# Binding a Pseudomonas phage tail assembly chaperone

The target is a phage tail assembly chaperone from Pseudomonas.

Target sequence: MNSFARAQARWDNMQPDDDSGHEEAARVWIENTAENLMRGCDLVIRRRFSSPIVVEYSAYLNAVQLHLNQRQIDGEDNEDFFAQLVIAAITGGPVKTFGEALLGEGETSMGKLFDIAVALVEPHAEAGLQAEAEDAEL

Starting binder: SSYEFEELKKRFKKEIDELLEELKSGEDKEEVREKLAEVFAKYLKRFAEIIKDDPELWDRFLKFLIEILVEIYRVWRNN

Modelled complex:
Amino acid sequence: MNSFARAQARWDNMQPDDDSGHEEAARVWIENTAENLMRGCDLVIRRRFSSPIVVEYSAYLNAVQLHLNQRQIDGEDNEDFFAQLVIAAITGGPVKTFGEALLGEGETSMGKLFDIAVALVEPHAEAGLQAEAEDAEL
Amino acid sequence: SSYEFEELKKRFKKEIDELLEELKSGEDKEEVREKLAEVFAKYLKRFAEIIKDDPELWDRFLKFLIEILVEIYRVWRNN
Repeated sequence: MNSFARAQARWDNMQPDDDSGHEEAARVWIENTAENLMRGCDLVIRRRFSSPIVVEYSAYLNAVQLHLNQRQIDGEDNEDFFAQLVIAAITGGPVKTFGEALLGEGETSMGKLFDIAVALVEPHAEAGLQAEAEDAEL
Repeated sequence: SSYEFEELKKRFKKEIDELLEELKSGEDKEEVREKLAEVFAKYLKRFAEIIKDDPELWDRFLKFLIEILVEIYRVWRNN
């Protein structure tokens, strides 16, 4: 086996997948955009030749309210410490216990608050990345 | 009442901010977590009583609580 054949196989196997770079960019965009939405920033995506896409902070608050309403109907979810905290406050339940659970270390301490924001912005990741690419060209 | 709601916000925010400063100064995270949860227990039931059946105050409370939780999380990640 000659070195040319080995070099060809190495190049094919080591060449990065363009989809993996795009998937990483989308994931970063989603995470940053979800955090900004939670902080009270409207999402506005402006692209050439397209109507703006808007996700208002009020839509996030409404989604959180709908989530809380659903939790009261379906009952407790042991992994939804935010909903448990709010429901405990309303019903006279163990606020301290759920507060400690919600404030636990790691990314899961935000729980459903982050998941709800992600669900609102994730469908727009392609448009968001396109808008960033268009702005970089100017 | 709106006066009672705004006064409660100020007191709650003050206690949270004091604990976040303790965290930034190097206090034990587990101790601060317990103290933050005690502040939640001290205040959140009172908020619920003030805001019951008032959709405008409910919206303001929810926004305020989310902002507080996001601030706590951000400080937590950086310390």

All structures and binding effects described here are computed, not measured.

## 1. R33H + A41V

Binder Arg33 hydrogen-bonds to the target's Glu100 backbone and touches Leu103 and Gly104; binder Ala41 meets target Val95 and Lys96. These swaps sharply lower predicted affinity. Both new residues keep those partners, but binder Glu34 loses its salt bridge to target Lys96, perhaps because added bulk shifts the helix.

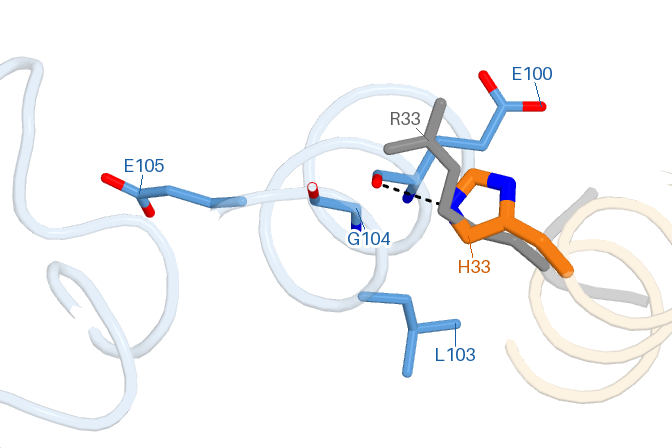
R33H near target Glu100, Leu103 and Gly104, with the old side chain gray, the new orange and target residues blue. Each close-up shows one of several predicted models, with close polar atoms joined by dashes; some don't hold up in repeat predictions, and the text doesn't count them.

## 2. A37W + E38L

Binder Ala37 lies against target Lys96, Gly99 and Glu100, while binder Glu38 salt-bridges to that lysine. The candidate's modelled affinity is far below the baseline's. Tryptophan reaches target Leu103, but binder Arg33 and Leu36 lose it, and the new leucine finds no partner. Crowding and the missing charge pair may both contribute.

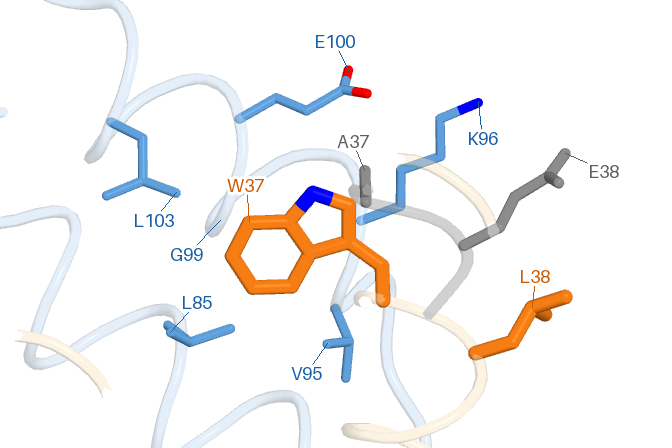
A37W + E38L beside target Lys96, Gly99, Glu100 and Leu103.

## 3. L36I + P55N + Y73F

Binder Leu36 touches target Leu103, Pro55 has no lasting contact, and binder Tyr73 meets target Glu107 and Met110. The trio is a predicted winner and becomes the baseline. Isoleucine keeps its contact and asparagine adds none. Phenylalanine settles among target Leu102, Leu103 and Met110, a greasy patch that plausibly prefers a ring without a hydroxyl.

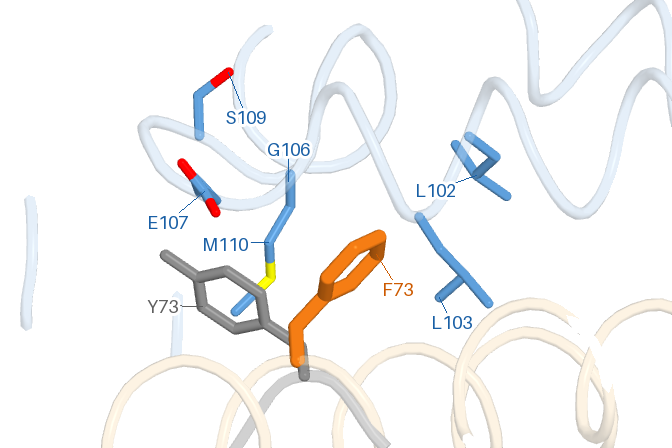
Y73F among target Leu102, Leu103, Glu107 and Met110.

## 4. K63W + I72L

Binder Lys63 lies along target Tyr57 and Leu61; binder Ile72 grazes target Leu103. The computed consequence for complex formation is a loss. Leucine makes fuller contact with target Leu103, but tryptophan retains only Tyr57. A flexible chain may follow this surface better than a rigid ring.

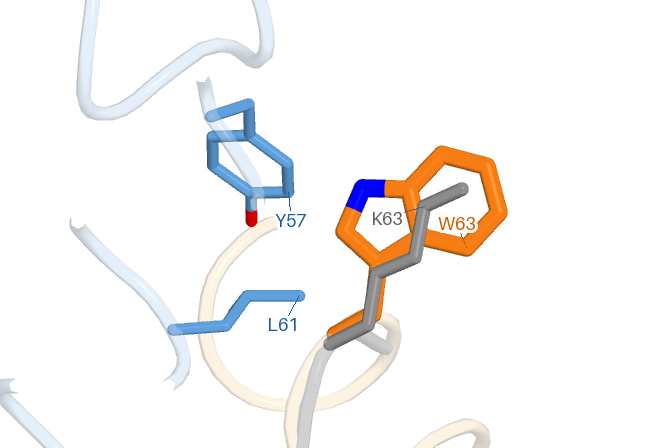
K63W beside target Tyr57 and Leu61.

## 5. L62Y + K63F

Binder Leu62 contacts target Val64 and Gln65, and binder Lys63 spans target Tyr57 and Leu61. Carrying both swaps, the binder is expected to bind more weakly. Tyrosine trades target Val64 for Phe82, and phenylalanine trades target Tyr57 for Gln65. Binder Lys45 also loses its hydrogen bond to the target's Gly93 backbone, suggesting that the rings disturb the fit.

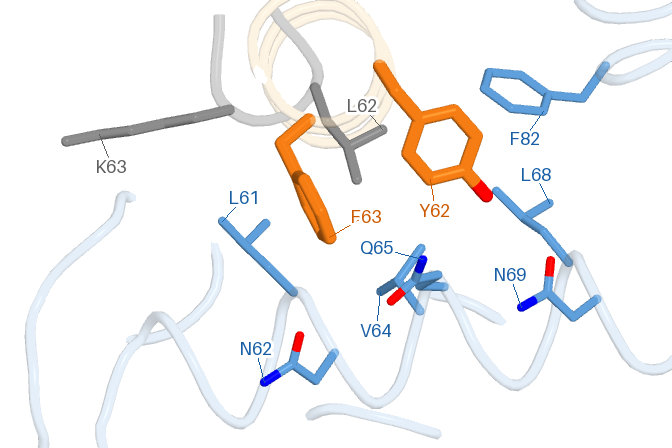
L62Y + K63F near target Leu61, Val64, Gln65 and Phe82.

## 6. E67Q + R74D

Binder Glu67 only brushes target Tyr57, while binder Arg74 sits near the like-charged target Arg39. This pair raises predicted affinity and is carried forward. Glutamine remains peripheral, but aspartate forms a salt bridge with target Arg39. Turning repulsion into attraction is the likeliest explanation, even though binder Lys45 loses contacts.

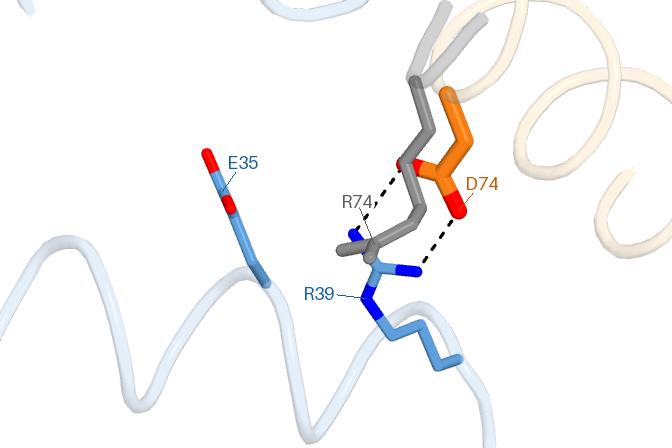
R74D near target Glu35 and Arg39.

## 7. E34Q + E38L + W58F

Binder Glu34 and Glu38 both salt-bridge to target Lys96. Binder Trp58 hydrogen-bonds to target Gln65 and covers Val86 and Ile90. Modelled affinity falls far below the baseline's. None of the replacements holds a steady contact. Abandoning the lysine is probably costly, though that effect cannot be separated from the ring swap.

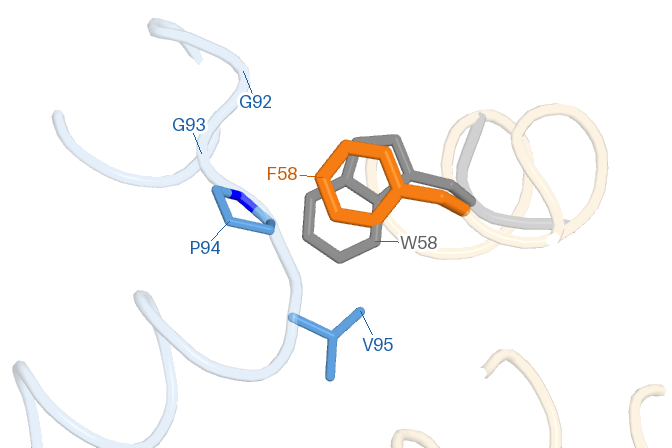
W58F, with the old binder laid onto the new pose, near target Gly92, Gly93, Pro94 and Val95.

## 8. R33K + E38D

Binder Arg33 touches target Glu100, Leu103 and Gly104; binder Glu38 pairs with target Lys96. These swaps are roughly neutral for predicted binding, and the baseline stays. Lysine retains only target Leu103, while aspartate preserves the salt bridge. Charge seems to matter more here than exact length.

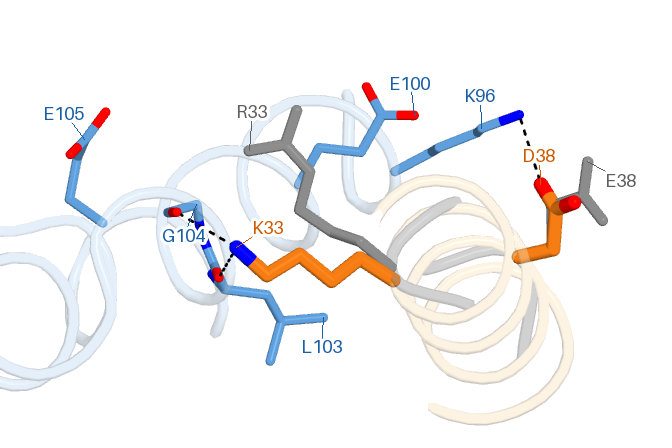
R33K + E38D beside target Lys96, Glu100, Leu103 and Gly104.

## 9. L44M + F73Y

Binder Leu44 contacts target Leu85 and Val95, and binder Phe73 meets target Leu102, Leu103 and Met110. The modelled result is a loss in binding. Methionine keeps only target Val95, and tyrosine only target Met110. Both hydrophobic patches are less well covered, so either swap could be responsible.

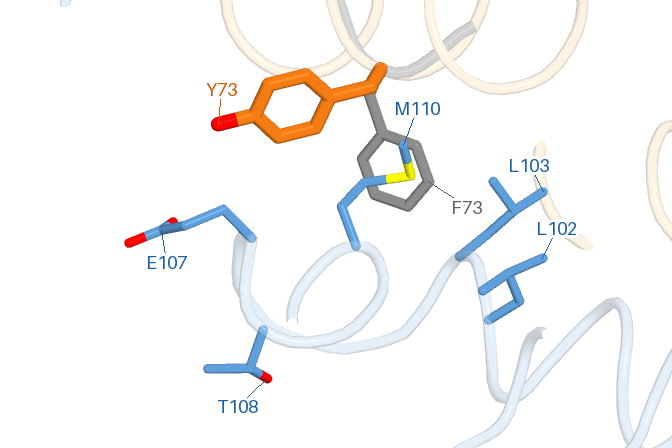
F73Y near target Leu102, Leu103 and Met110.

## 10. R33K + L69I + F73L

Binder Arg33 meets target Glu100, Leu103 and Gly104. Binder Leu69 and Phe73 share target Leu102 and Met110, reaching Phe82 and Leu103 respectively. This candidate is expected to bind about as well as the baseline, which stands. Lysine drops target Gly104, isoleucine exchanges target Met110 for Leu113, and leucine retains only target Met110. New polar links from binder Lys29 and Trp76 to target Glu107 may compensate.

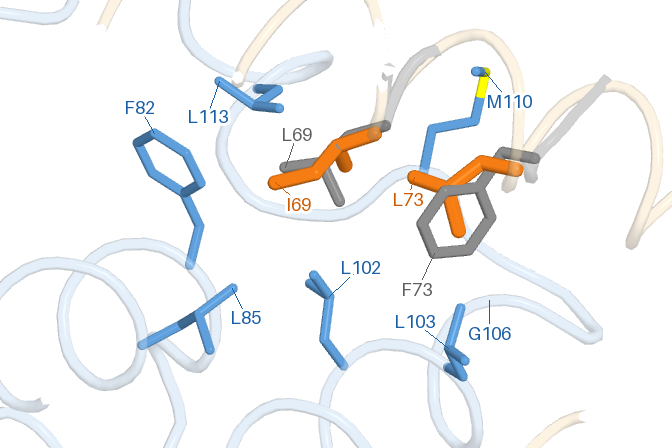
L69I + F73L among target Phe82, Leu102, Leu103, Met110 and Leu113.

## 11. D59H + K63R

Binder Asp59 has no persistent partner, and binder Lys63 rests on target Tyr57 and Leu61. The swaps leave predicted affinity essentially unchanged and are not kept. Histidine just skims target Gln65. Arginine keeps both of lysine's contacts, as suits another long, flexible side chain.

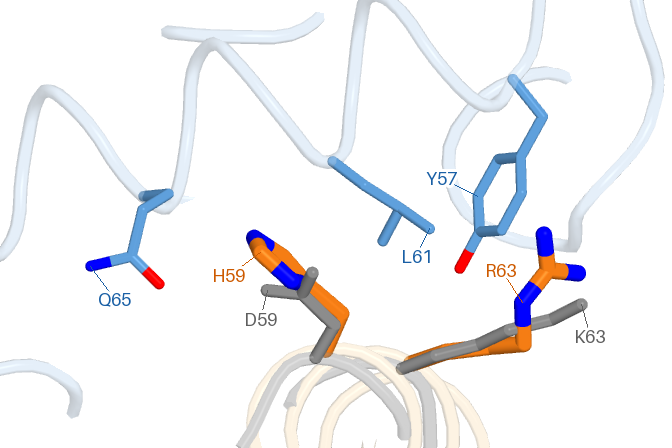
D59H + K63R near target Tyr57, Leu61 and Gln65.

## 12. R33Y + Q67V + D74N

Binder Arg33 contacts target Glu100, Leu103 and Gly104, binder Gln67 grazes target Tyr57, and binder Asp74 pairs with target Arg39. Computed affinity is far lower than the baseline's. The candidate has no reliable bound arrangement, so contacts cannot explain the result. Removing the charge that paired with target Arg39 is one possible cause.

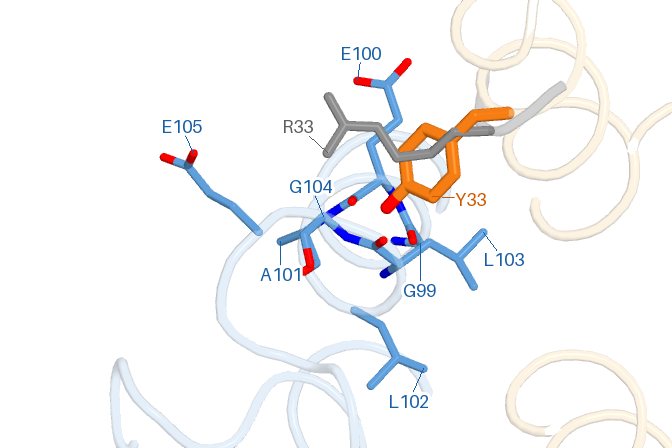
R33Y laid onto the earlier design's pose, near target Glu100, Leu103 and Gly104.

## 13. W58M + D59H + V70L

Binder Trp58 engages target Gln65, Val86 and Ile90, binder Asp59 is unpartnered, and binder Val70 touches target Met38. The combination is a winner for predicted binding and becomes the baseline. Methionine touches only target Gln65, but histidine now meets target Leu61 and Asn62 and hydrogen-bonds to Gln65, as does binder Asn55. Leucine spans target Met38, Arg39 and Met110. Histidine brought no gain alongside K63R, so the benefit probably involves the other swaps.

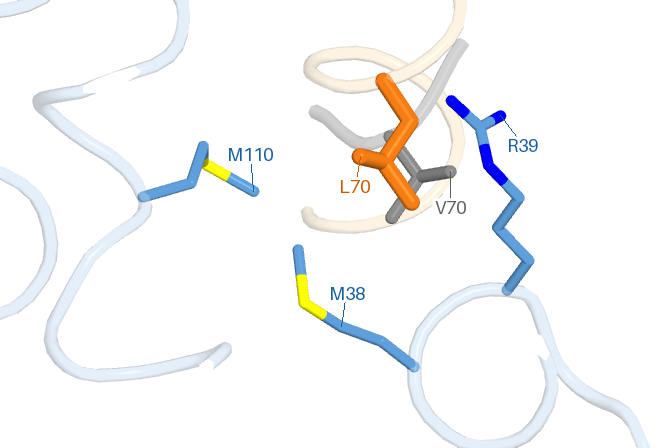
V70L against target Met38, Arg39 and Met110.

## 14. A37F + A48L

Binder Ala37 touches target Glu100, and binder Ala48 touches target Ile90. The predicted consequence is a large loss in binding. Leucine keeps its partner, while phenylalanine spreads over target Lys96, Gly99, Glu100 and Leu103. Binder Arg33 loses target Leu103 and Gly104, suggesting that the ring wedges the helices apart.

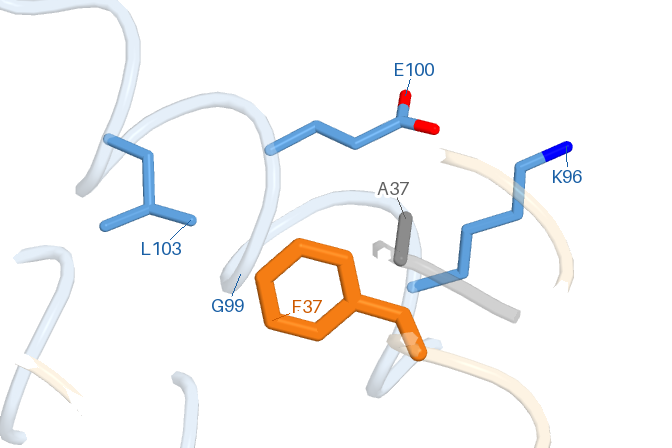
A37F against target Lys96, Gly99, Glu100 and Leu103.

## 15. A48L + L62M

Binder Ala48 meets target Ile90; binder Leu62 contacts target Gln65, Leu68 and Phe82. With these swaps, the binder is expected to be weaker than the baseline. The new leucine adds target Ala89, but methionine holds only target Leu68 and Val86. Binder Asn55 and His59 lose their hydrogen bonds to target Gln65, a plausible cause. The milder loss here also points toward A37F in the previous candidate.

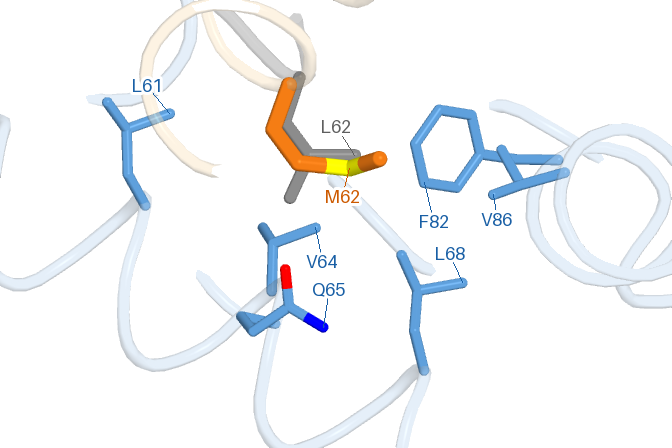
L62M among target Gln65, Leu68, Phe82 and Val86.

## 16. A37I + L65A + D74S

Binder Ala37 touches target Glu100, binder Leu65 touches target Phe82, and binder Asp74 salt-bridges to target Arg39. These swaps greatly lower predicted affinity. Alanine still reaches target Phe82, but serine has no partner. Isoleucine presses on target Lys96, Gly99, Glu100 and Leu103, while binder Glu34 loses its salt bridge. Crowding and lost charge pairs probably combine.

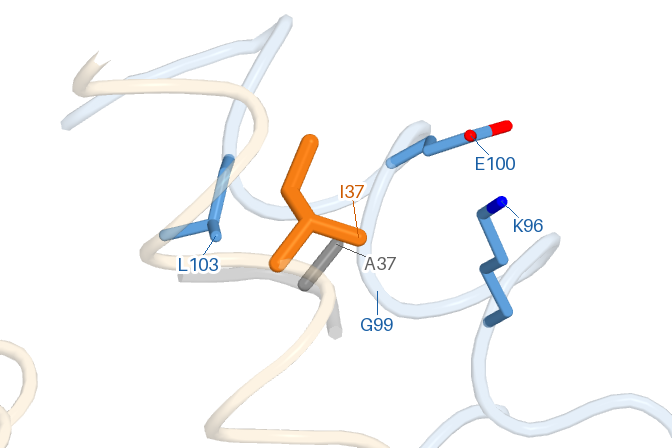
A37I against target Lys96, Gly99, Glu100 and Leu103.

## What the target wants

The best design is candidate 13, carrying L36I + P55N + W58M + D59H + E67Q + V70L + Y73F + R74D. Its modelled interface is confident, and its predicted binding is far better than the starting binder's.

Final binder: SSYEFEELKKRFKKEIDELLEELKSGEDKEEVREKIAEVFAKYLKRFAEIIKDDNELMHRFLKFLIQILLEIFDVWRNN

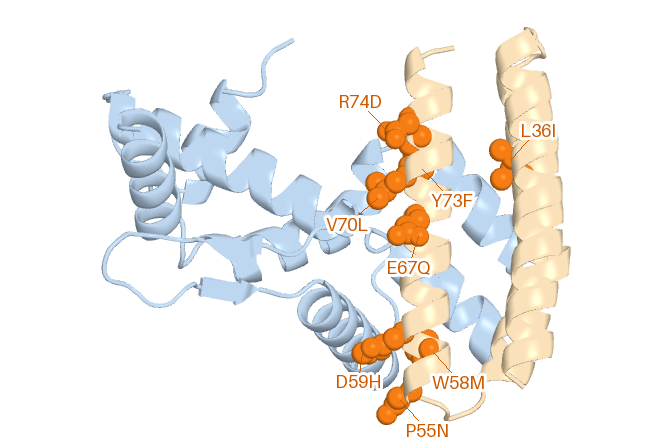
The final complex, with the target pale blue, the binder pale orange and side chains that differ from the start as orange spheres.

The predictions favor a hydrophobic face across the binder's second and third helices. Binder Ile36, Phe40, Leu44, Leu62, Leu65, Ile66, Leu69, Leu70 and Phe73 together cover target Met38, Leu68, Phe82, Leu85, Val95, Leu102, Leu103, Met110 and Leu113. At binder position 73, phenylalanine appears preferable to tyrosine, and leucine is tolerated in combination.

Around this face, they favor acids at binder positions 34 and 38 for target Lys96, and at binder position 74 for target Arg39. Binder Asn55 and His59 supply hydrogen bonds to target Gln65, while long, flexible basic side chains suit binder positions 33 and 63.

The swaps to avoid are inferred from combinations, since none was tested alone. Predicted binding falls in every candidate that enlarges binder Ala37, Ala41 or Ala48, puts a ring at binder position 33 or 63, replaces binder Leu62, or neutralizes those acids. Where the helices approach closely, the predictions favor small side chains, even when larger ones would touch more of the target.